# Designing a minibinder for a DUF3168 protein

The target is a DUF3168 domain-containing protein from Burkholderiales, possibly a single domain of it.

Target sequence: MSIQNQLFTLLSGGATLAGARIYPLTAPDGVVRPYITYQRIFSNSENVLSGSTNLFNTRMQIDMYALIYFDAISLAAQVDSLMSSWIVQNVSLLSRDFYEDAVKLFRVSVDYSIWH

The binder is a 94-residue miniprotein.

Starting binder sequence: SNIRRVNIRIRIRDADGDEIRGKNTEDYTFLRGETVEVVVDEPPAGAAAPTPVDYDGATITVEIYDADTDELINSNTVTVDADEEEVEVDVIVN

Structure prediction before any mutation:
Amino acid sequence: MSIQNQLFTLLSGGATLAGARIYPLTAPDGVVRPYITYQRIFSNSENVLSGSTNLFNTRMQIDMYALIYFDAISLAAQVDSLMSSWIVQNVSLLSRDFYEDAVKLFRVSVDYSIWH
Amino acid sequence: SNIRRVNIRIRIRDADGDEIRGKNTEDYTFLRGETVEVVVDEPPAGAAAPTPVDYDGATITVEIYDADTDELINSNTVTVDADEEEVEVDVIVN
Repeated sequence: MSIQNQLFTLLSGGATLAGARIYPLTAPDGVVRPYITYQRIFSNSENVLSGSTNLFNTRMQIDMYALIYFDAISLAAQVDSLMSSWIVQNVSLLSRDFYEDAVKLFRVSVDYSIWH
Repeated sequence: SNIRRVNIRIRIRDADGDEIRGKNTEDYTFLRGETVEVVVDEPPAGAAAPTPVDYDGATITVEIYDADTDELINSNTVTVDADEEEVEVDVIVN
């Protein structure tokens, strides 16, 4: 099972405010809010910094979208709790907050470094 | 400097050039000369998301912009291969 499918299983089964609304890259039109998206973005120098061991390192951007800012923050805290208790080793790298004017949603974006 | 702050624009288009999916993502830091790897995955079974990587002739374009000036630094476009469960687009940060 791929790391992205393992992540989907963790998030969709975690009883968060997003429920099972977990999607790669973008969500379907008309999706119920809040929801989560994920995508992989990384660079070759990140592998060097991680020590280039027998483990694969994946940088995963996880985005929490909500109509209300505090819902986006609450969802991000729930995701952090799931990631922290996950058997797959990971660490959050940075967190950014946005308002997406095109869809009128708050977005909390957190990047995770995942060793698998 | 050797450090680039970038914004990344991802667009998936069908064979006619019409946008199917798109995402902007912001505020990445890379070293000059690095290759940025953006991987677009197929949705898991049961997800209601669009699945544009399954389309014959579709393309994925990744553009990297300077986060401060909005100037395009570099871009790359790949054609979706129907045999692949994920599509990787590599862009050099120059």

The site centers on the target strand carrying R40, I41 and F42, which pairs with the binder's third strand. Around it lie more of the target's sheet, a stretch near L25, and a helix bearing Q4 and F8.

Every structure and binding effect here is computed, not measured. Each mutant is compared with its parent, the best design so far, and changes always refer to the binder.

## The second and third strands

Is binding better after Y28A and D41Y, or not?

Prediction: Not better; far worse. In the parent, binder Y28 rests on target I41 and R59 and hydrogen-bonds to Q61, while binder D41 engages target Q4 and forms a salt bridge with R40. Alanine removes the ring and tyrosine removes the charge. The mutant has no reliable pose, and either loss could be responsible.

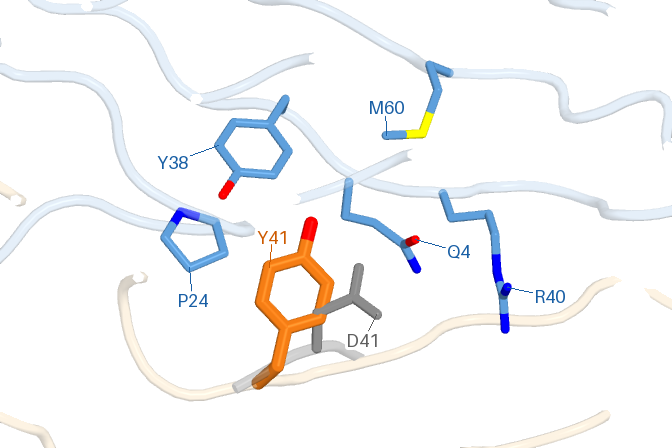
D41Y near target Q4, Y38 and R40, with the old side chain gray, the new one orange and target residues blue. In every panel, a dashed line is a polar contact in that particular model; the description keeps to bonds found in a majority of the models.

Do V38A and P43A reduce the binder's affinity for the target?

Prediction: Yes, they reduce it. Binder V38 lies against target I41, and binder P43 against target P24. No dependable pose emerges, but alanine offers less nonpolar surface at both places and probably loosens the loop that proline stiffens.

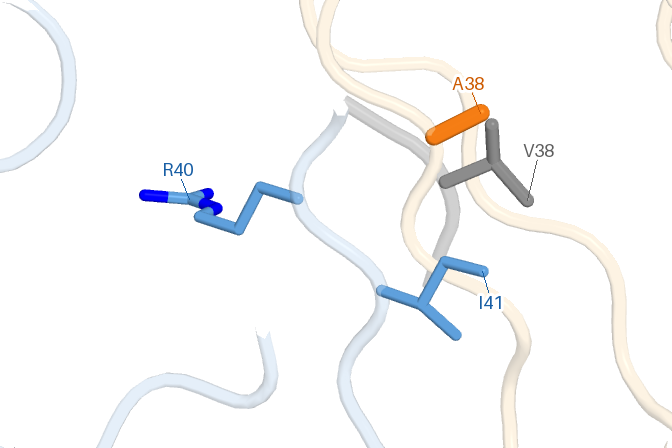
V38A beside target R40 and I41.

Relative to the parent, is the mutant with E26Y, Y28Q and D41S a tighter or a looser binder?

Prediction: Looser. Binder Y26 still meets target F98 but lacks the glutamate's salt bridge to R107 and backbone bond to R96. Binder Q28 hydrogen-bonds to target R59, giving up I41 and Q61, and binder S41 only grazes the target. Several polar links disappear together, so no single change takes the blame.

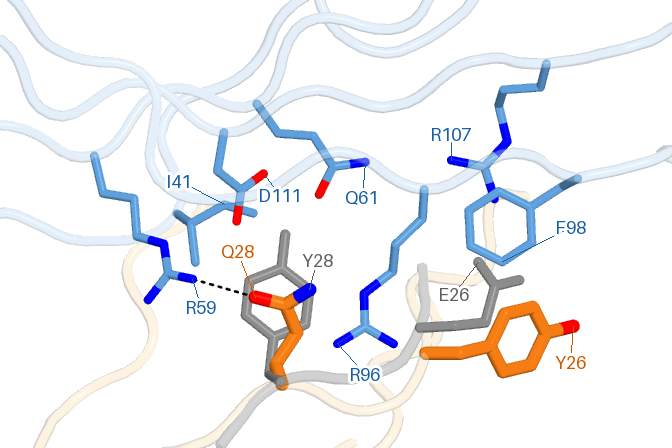
Y28Q and E26Y among target I41, R59, Q61, F98 and R107.

With Y28F and D41P, does the binder become less sticky toward the target?

Prediction: Yes, less sticky. Phenylalanine keeps the ring but lacks the hydroxyl suited to target Q61, and proline cannot form a salt bridge with target R40. Lost polar contacts are a plausible cause, though the placement is too uncertain to tell.

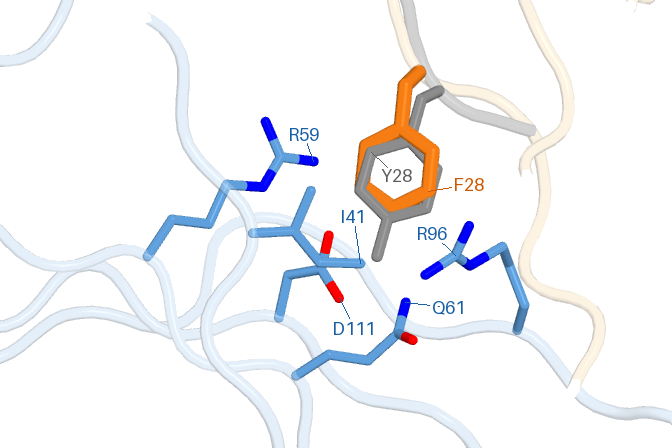
Y28F near target I41, R59 and Q61.

Is binding better after I10F, Y28W and V39A, or not?

Prediction: Not better; it is worse, with no trustworthy pose. In the parent, binder I10 touches target L25, and binder V39 pairs with the backbone of target R40 while leaning on F42. Larger rings at 10 and 28 may crowd the interface, and alanine is a poorer strand former than valine.

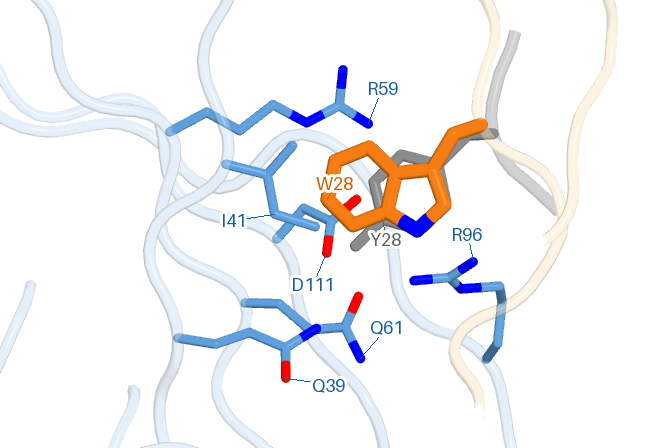
Y28W near target I41, R59, Q61 and R96.

Do T25F, E26Y and Y28A reduce affinity?

Prediction: Yes, they reduce it. Binder T25 and Y28 both cover target I41 and hydrogen-bond to Q61 in the parent. Neither new side chain can make that bond, and Y26 lacks the charge that attracts target R107. Without a credible pose, these remain possible explanations.

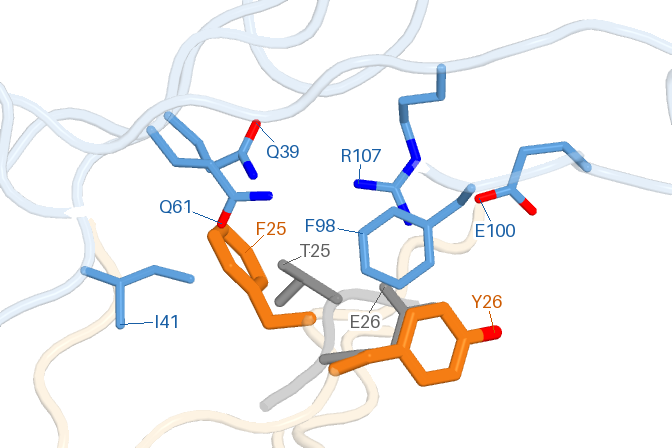
E26Y and T25F laid onto the parent's pose, near target I41, Q61, F98 and R107.

## The strand edge and its neighbors

Compared with the parent, does the mutant with I8F and E37Y bind more tightly or more loosely?

Prediction: More loosely. In the parent, binder I8 contacts target I41, and binder E37 pairs with target F42 through the backbone. Added bulk may disturb the fold or this pairing, but no convincing pose shows how.

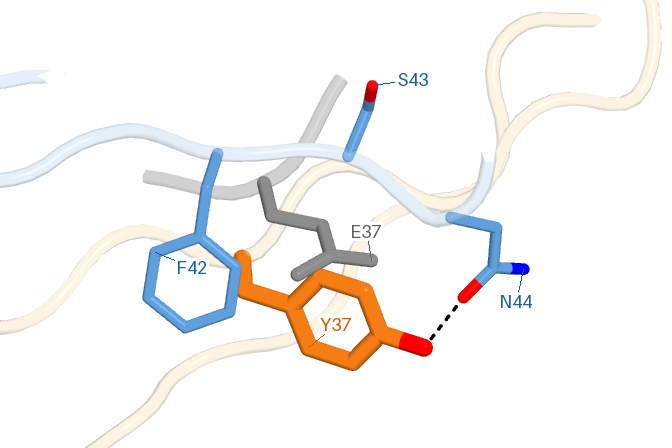
E37Y beside target F42, S43 and N44.

With N24Y, E34D and E37N, does the binder become less sticky?

Prediction: No, it becomes stickier, and this mutant is the new parent. Where N24 only brushes target R107, binder Y24 bonds to it through the backbone. The shorter D34 keeps hydrogen bonds to target S43 and S45, and N37 preserves the pairing with target F42. Binder R21 gains a salt bridge with target D29, while binder E26 loses its bridge to R107. The benefit belongs to the three changes jointly.

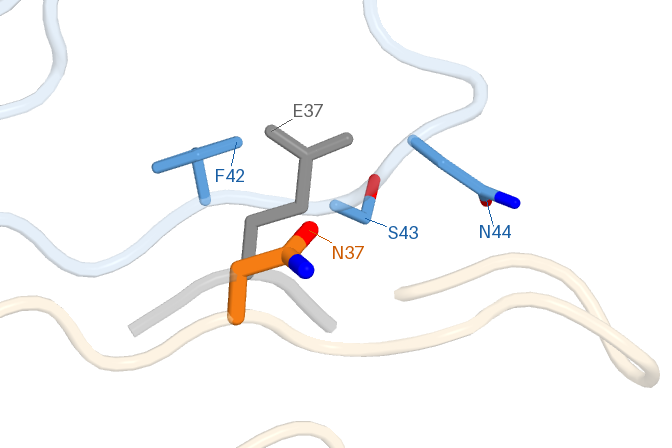
E37N beside target F42, S43 and N44.

Is binding better after D34N, V38L and A49P, or not?

Prediction: Not better; about the same, so the parent stays. Binder N34 loses the hydrogen bonds to target S43 and S45, and L38 shifts from target I41 to Q39. Binder P49 settles onto target Y23, which alanine scarcely reaches. Gains and losses may cancel.

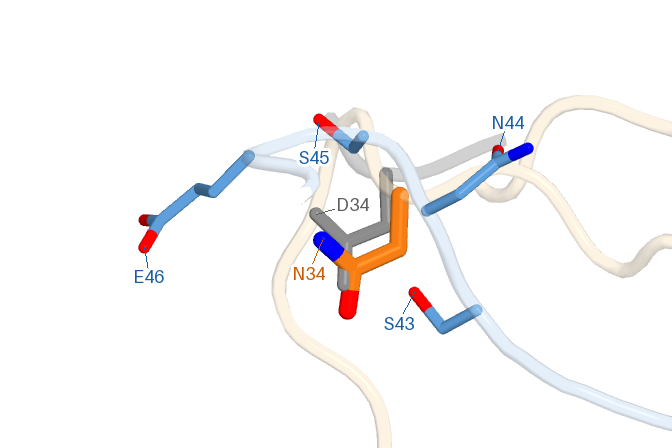
D34N near target S43, N44 and S45.

Do D27V and P44T reduce affinity?

Prediction: Yes, they reduce it greatly, leaving no reliable pose. Binder D27 hardly meets target L94 and R96, whereas binder P44 sits against target F8. Proline stacks well on aromatic rings and restrains loops, so its loss may matter, although D27V could also contribute.

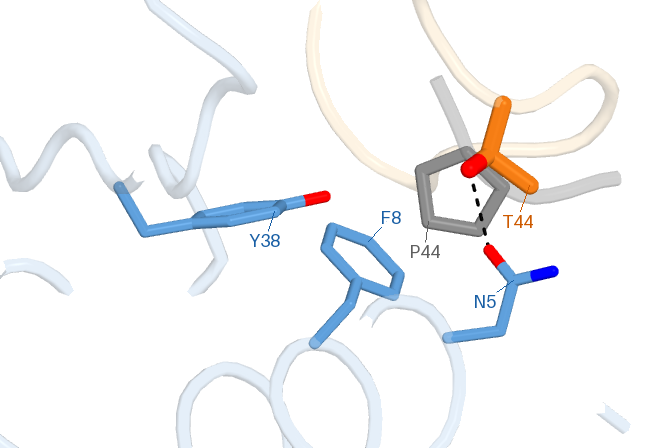
P44T near target N5, F8 and Y38.

## The sheet face and its charges

Is the mutant with K23Y and E86Y a tighter or a looser binder than the parent?

Prediction: Much looser. The parent's K23 hydrogen-bonds to target T37, Q39 and the L25 backbone, and forms a salt bridge with D63. Its E86 pairs with target R40. Tyrosine can replace neither charge, a likely reason that no dependable pose is found.

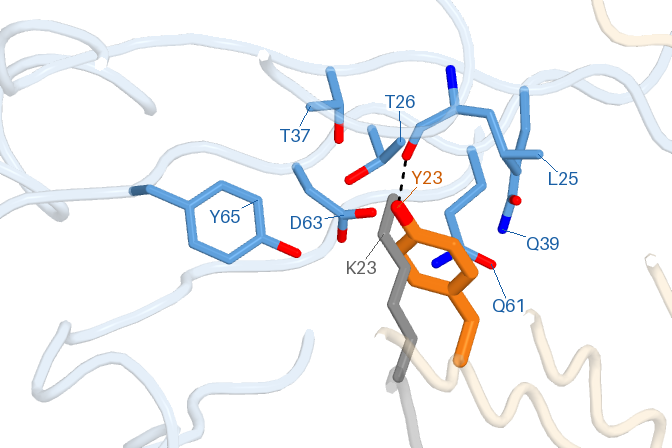
K23Y among target L25, T37, Q39 and D63.

With Y28W and V36A, does the binder become less sticky?

Prediction: Yes, less sticky. Binder W28 spreads over target I41, R59 and Q61 but loses tyrosine's hydrogen bond to Q61. Position 36 is marginal to the interface before and after, though alanine could weaken the strand. Broader packing apparently does not make up for these costs.

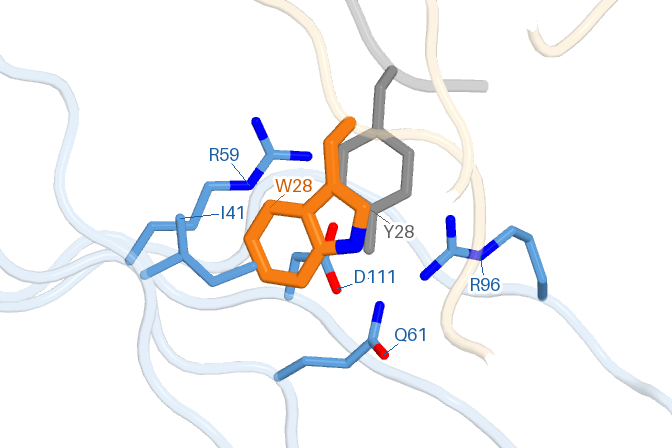
Y28W against target I41, R59 and Q61.

Is binding better after E26Y and E86D, or not?

Prediction: Better, yes, and both changes carry forward. Binder Y26 keeps the backbone bond to target R96, lies against R96 and F98, and adds a hydrogen bond to the D97 backbone. Binder D86 retains the salt bridge with target R40. The new contacts suggest that tyrosine helps, but it is never tested alone. Its earlier appearances, both predicted to bind worse, also replace binder Y28.

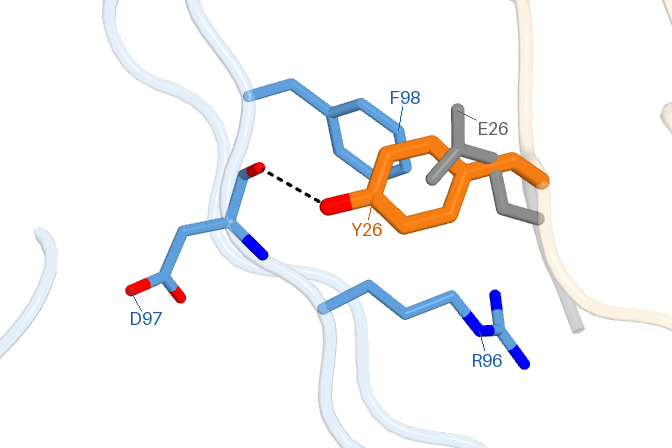
E26Y beside target R96, D97 and F98.

Do Y24A, L31I and V38I reduce affinity?

Prediction: Yes, by a large margin. Binder A24 keeps the backbone bond to target R107, I31 remains peripheral, and I38 still touches target I41. Nearby, binder K23 and T25 lose packing against the target's sheet, while other contacts form. These shifts do not readily explain so large a drop.

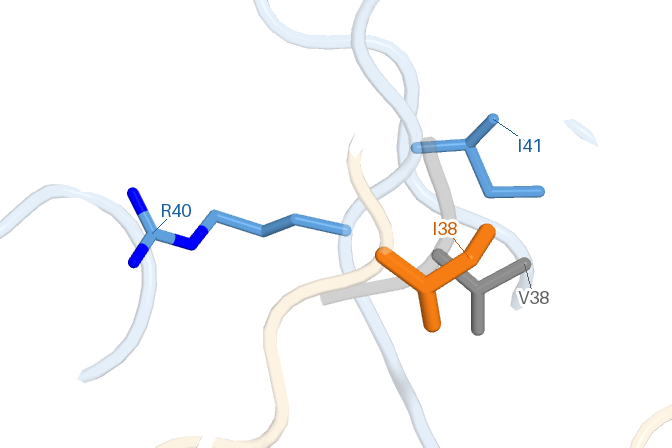
V38I beside target R40 and I41.

## The loops

Relative to the parent, is the mutant with A47S and T51E tighter or looser?

Prediction: Looser. Binder S47 still touches target F8, as alanine does. Binder T51 rests on target Y23, T26 and P28, but E51 makes only glancing contact. A charged side chain may suit this largely nonpolar patch poorly.

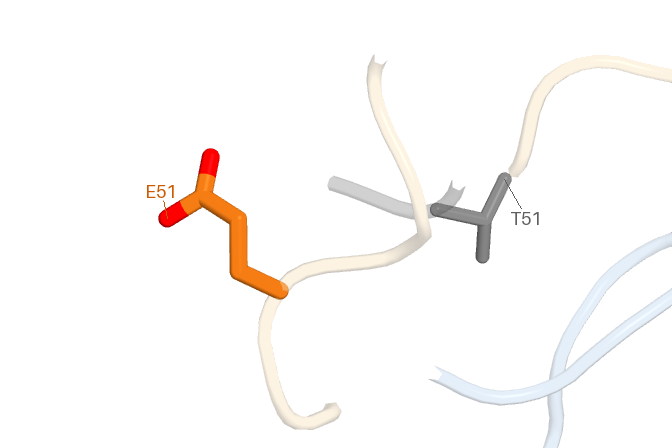
T51E, with the parent binder laid onto the new pose and no target residue close enough to draw.

With E42V and A58K, does the binder become less sticky?

Prediction: No, it becomes stickier and replaces the parent. Binder V42, like the glutamate, only skims the target, and position 58 has no lasting contact either way. Elsewhere, binder P50 gains a backbone bond to target Y23 and packs against P28 and V31. The effect looks indirect, perhaps through loop shape or reduced negative charge.

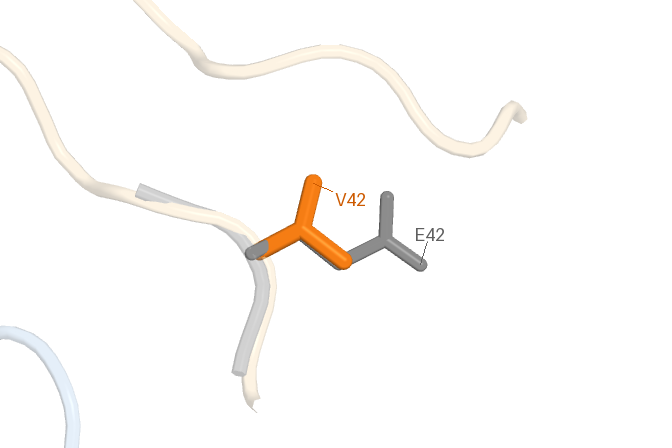
E42V, with no target residue close enough to draw.

Is binding better after D34E, V39K and A48P, or not?

Prediction: Not better; far worse. Binder E34 loses its hold on target S43 and S45. Binder K39 keeps the backbone pairing but leaves target F42 and puts a positive charge beside R40. Binder P48 gives up alanine's packing on target A20 and R21 and its backbone bond to Y23. Each could hurt.

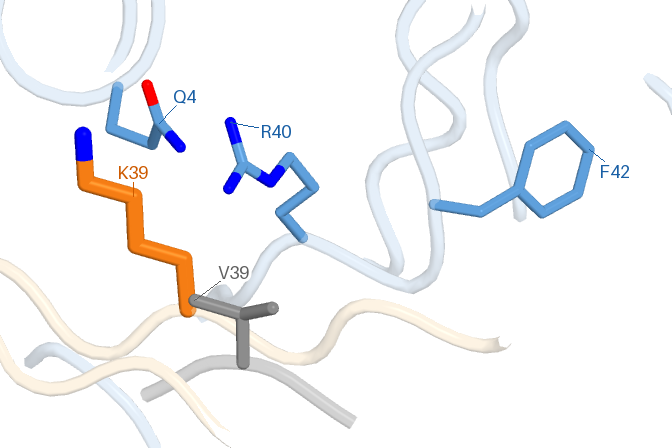
V39K near target Q4, R40 and F42.

Do I12T and A48H reduce affinity?

Prediction: Yes, they reduce it. Binder T12 trades packing on target L25 for a hydrogen bond to T26. Binder H48 moves to target F8, abandoning A20, R21 and Y23. As with proline, the lost contacts suggest that alanine fits this spot better.

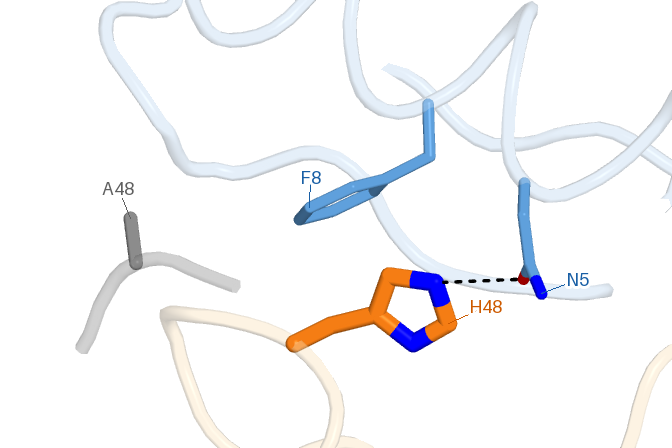
A48H near target N5 and F8, with the parent binder laid onto the new pose.

Is the mutant with A15E and T51E a tighter or a looser binder than the parent?

Prediction: Much looser, with no trustworthy pose. Binder A15 has no stable target contact, and T51 now only grazes target Y23 and P28, so direct contacts explain little. Two added negative charges might unsettle the loops.

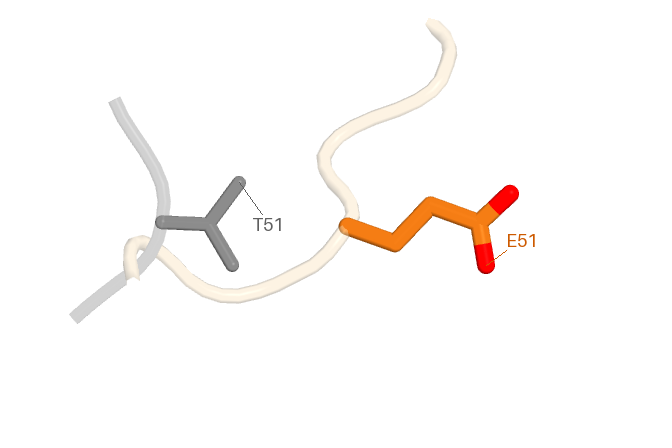
T51E laid onto the parent's pose, with no target residue close enough to draw.

## The whole interface

The best design carries N24Y, E26Y, E34D, E37N, E42V, A58K and E86D. It is predicted to bind far better than the start, with a confidently modelled interface.

Final binder sequence: SNIRRVNIRIRIRDADGDEIRGKYTYDYTFLRGDTVNVVVDVPPAGAAAPTPVDYDGKTITVEIYDADTDELINSNTVTVDADEEDVEVDVIVN

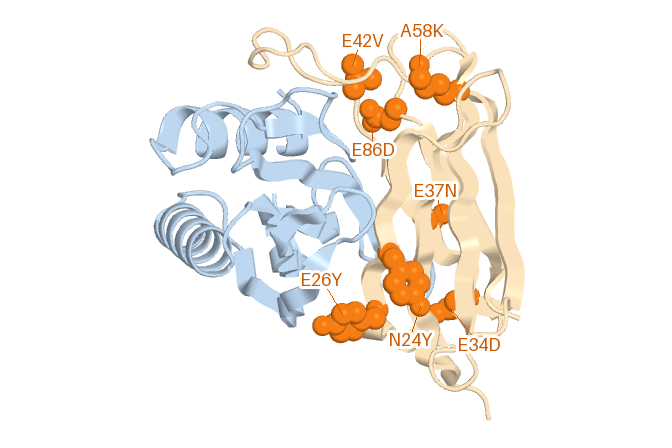
The final complex, with the target pale blue, the binder pale orange and the changed side chains as orange spheres.

Because the changes come in groups, preferences at single positions are inferences. The predictions favor a binder strand paired with target R40, F42 and N44, with valines at 38 and 39 covering I41 and F42, and a short acidic residue at 34 beside S43 and S45.

Across the sheet, they favor binder K23 facing target D63, and tyrosines at 24, 26 and 28. Y24 bonds to target R107 through its backbone, Y26 covers R96 and F98, and Y28 combines packing on I41 with a hydrogen bond to Q61. Acidic binder residues at 41 and 86 complement target R40.

Around the rim, they favor compact nonpolar side chains: binder I10 and I12 on target L25, P43 on P24, P44 on F8, and A48 and P50 near Y23. The changes to avoid are those that recur or stand out in mutants predicted to bind worse: replacing Y28, removing the charges at 23, 41 or 86, placing lysine beside target R40, enlarging A48, or putting glutamate at 51.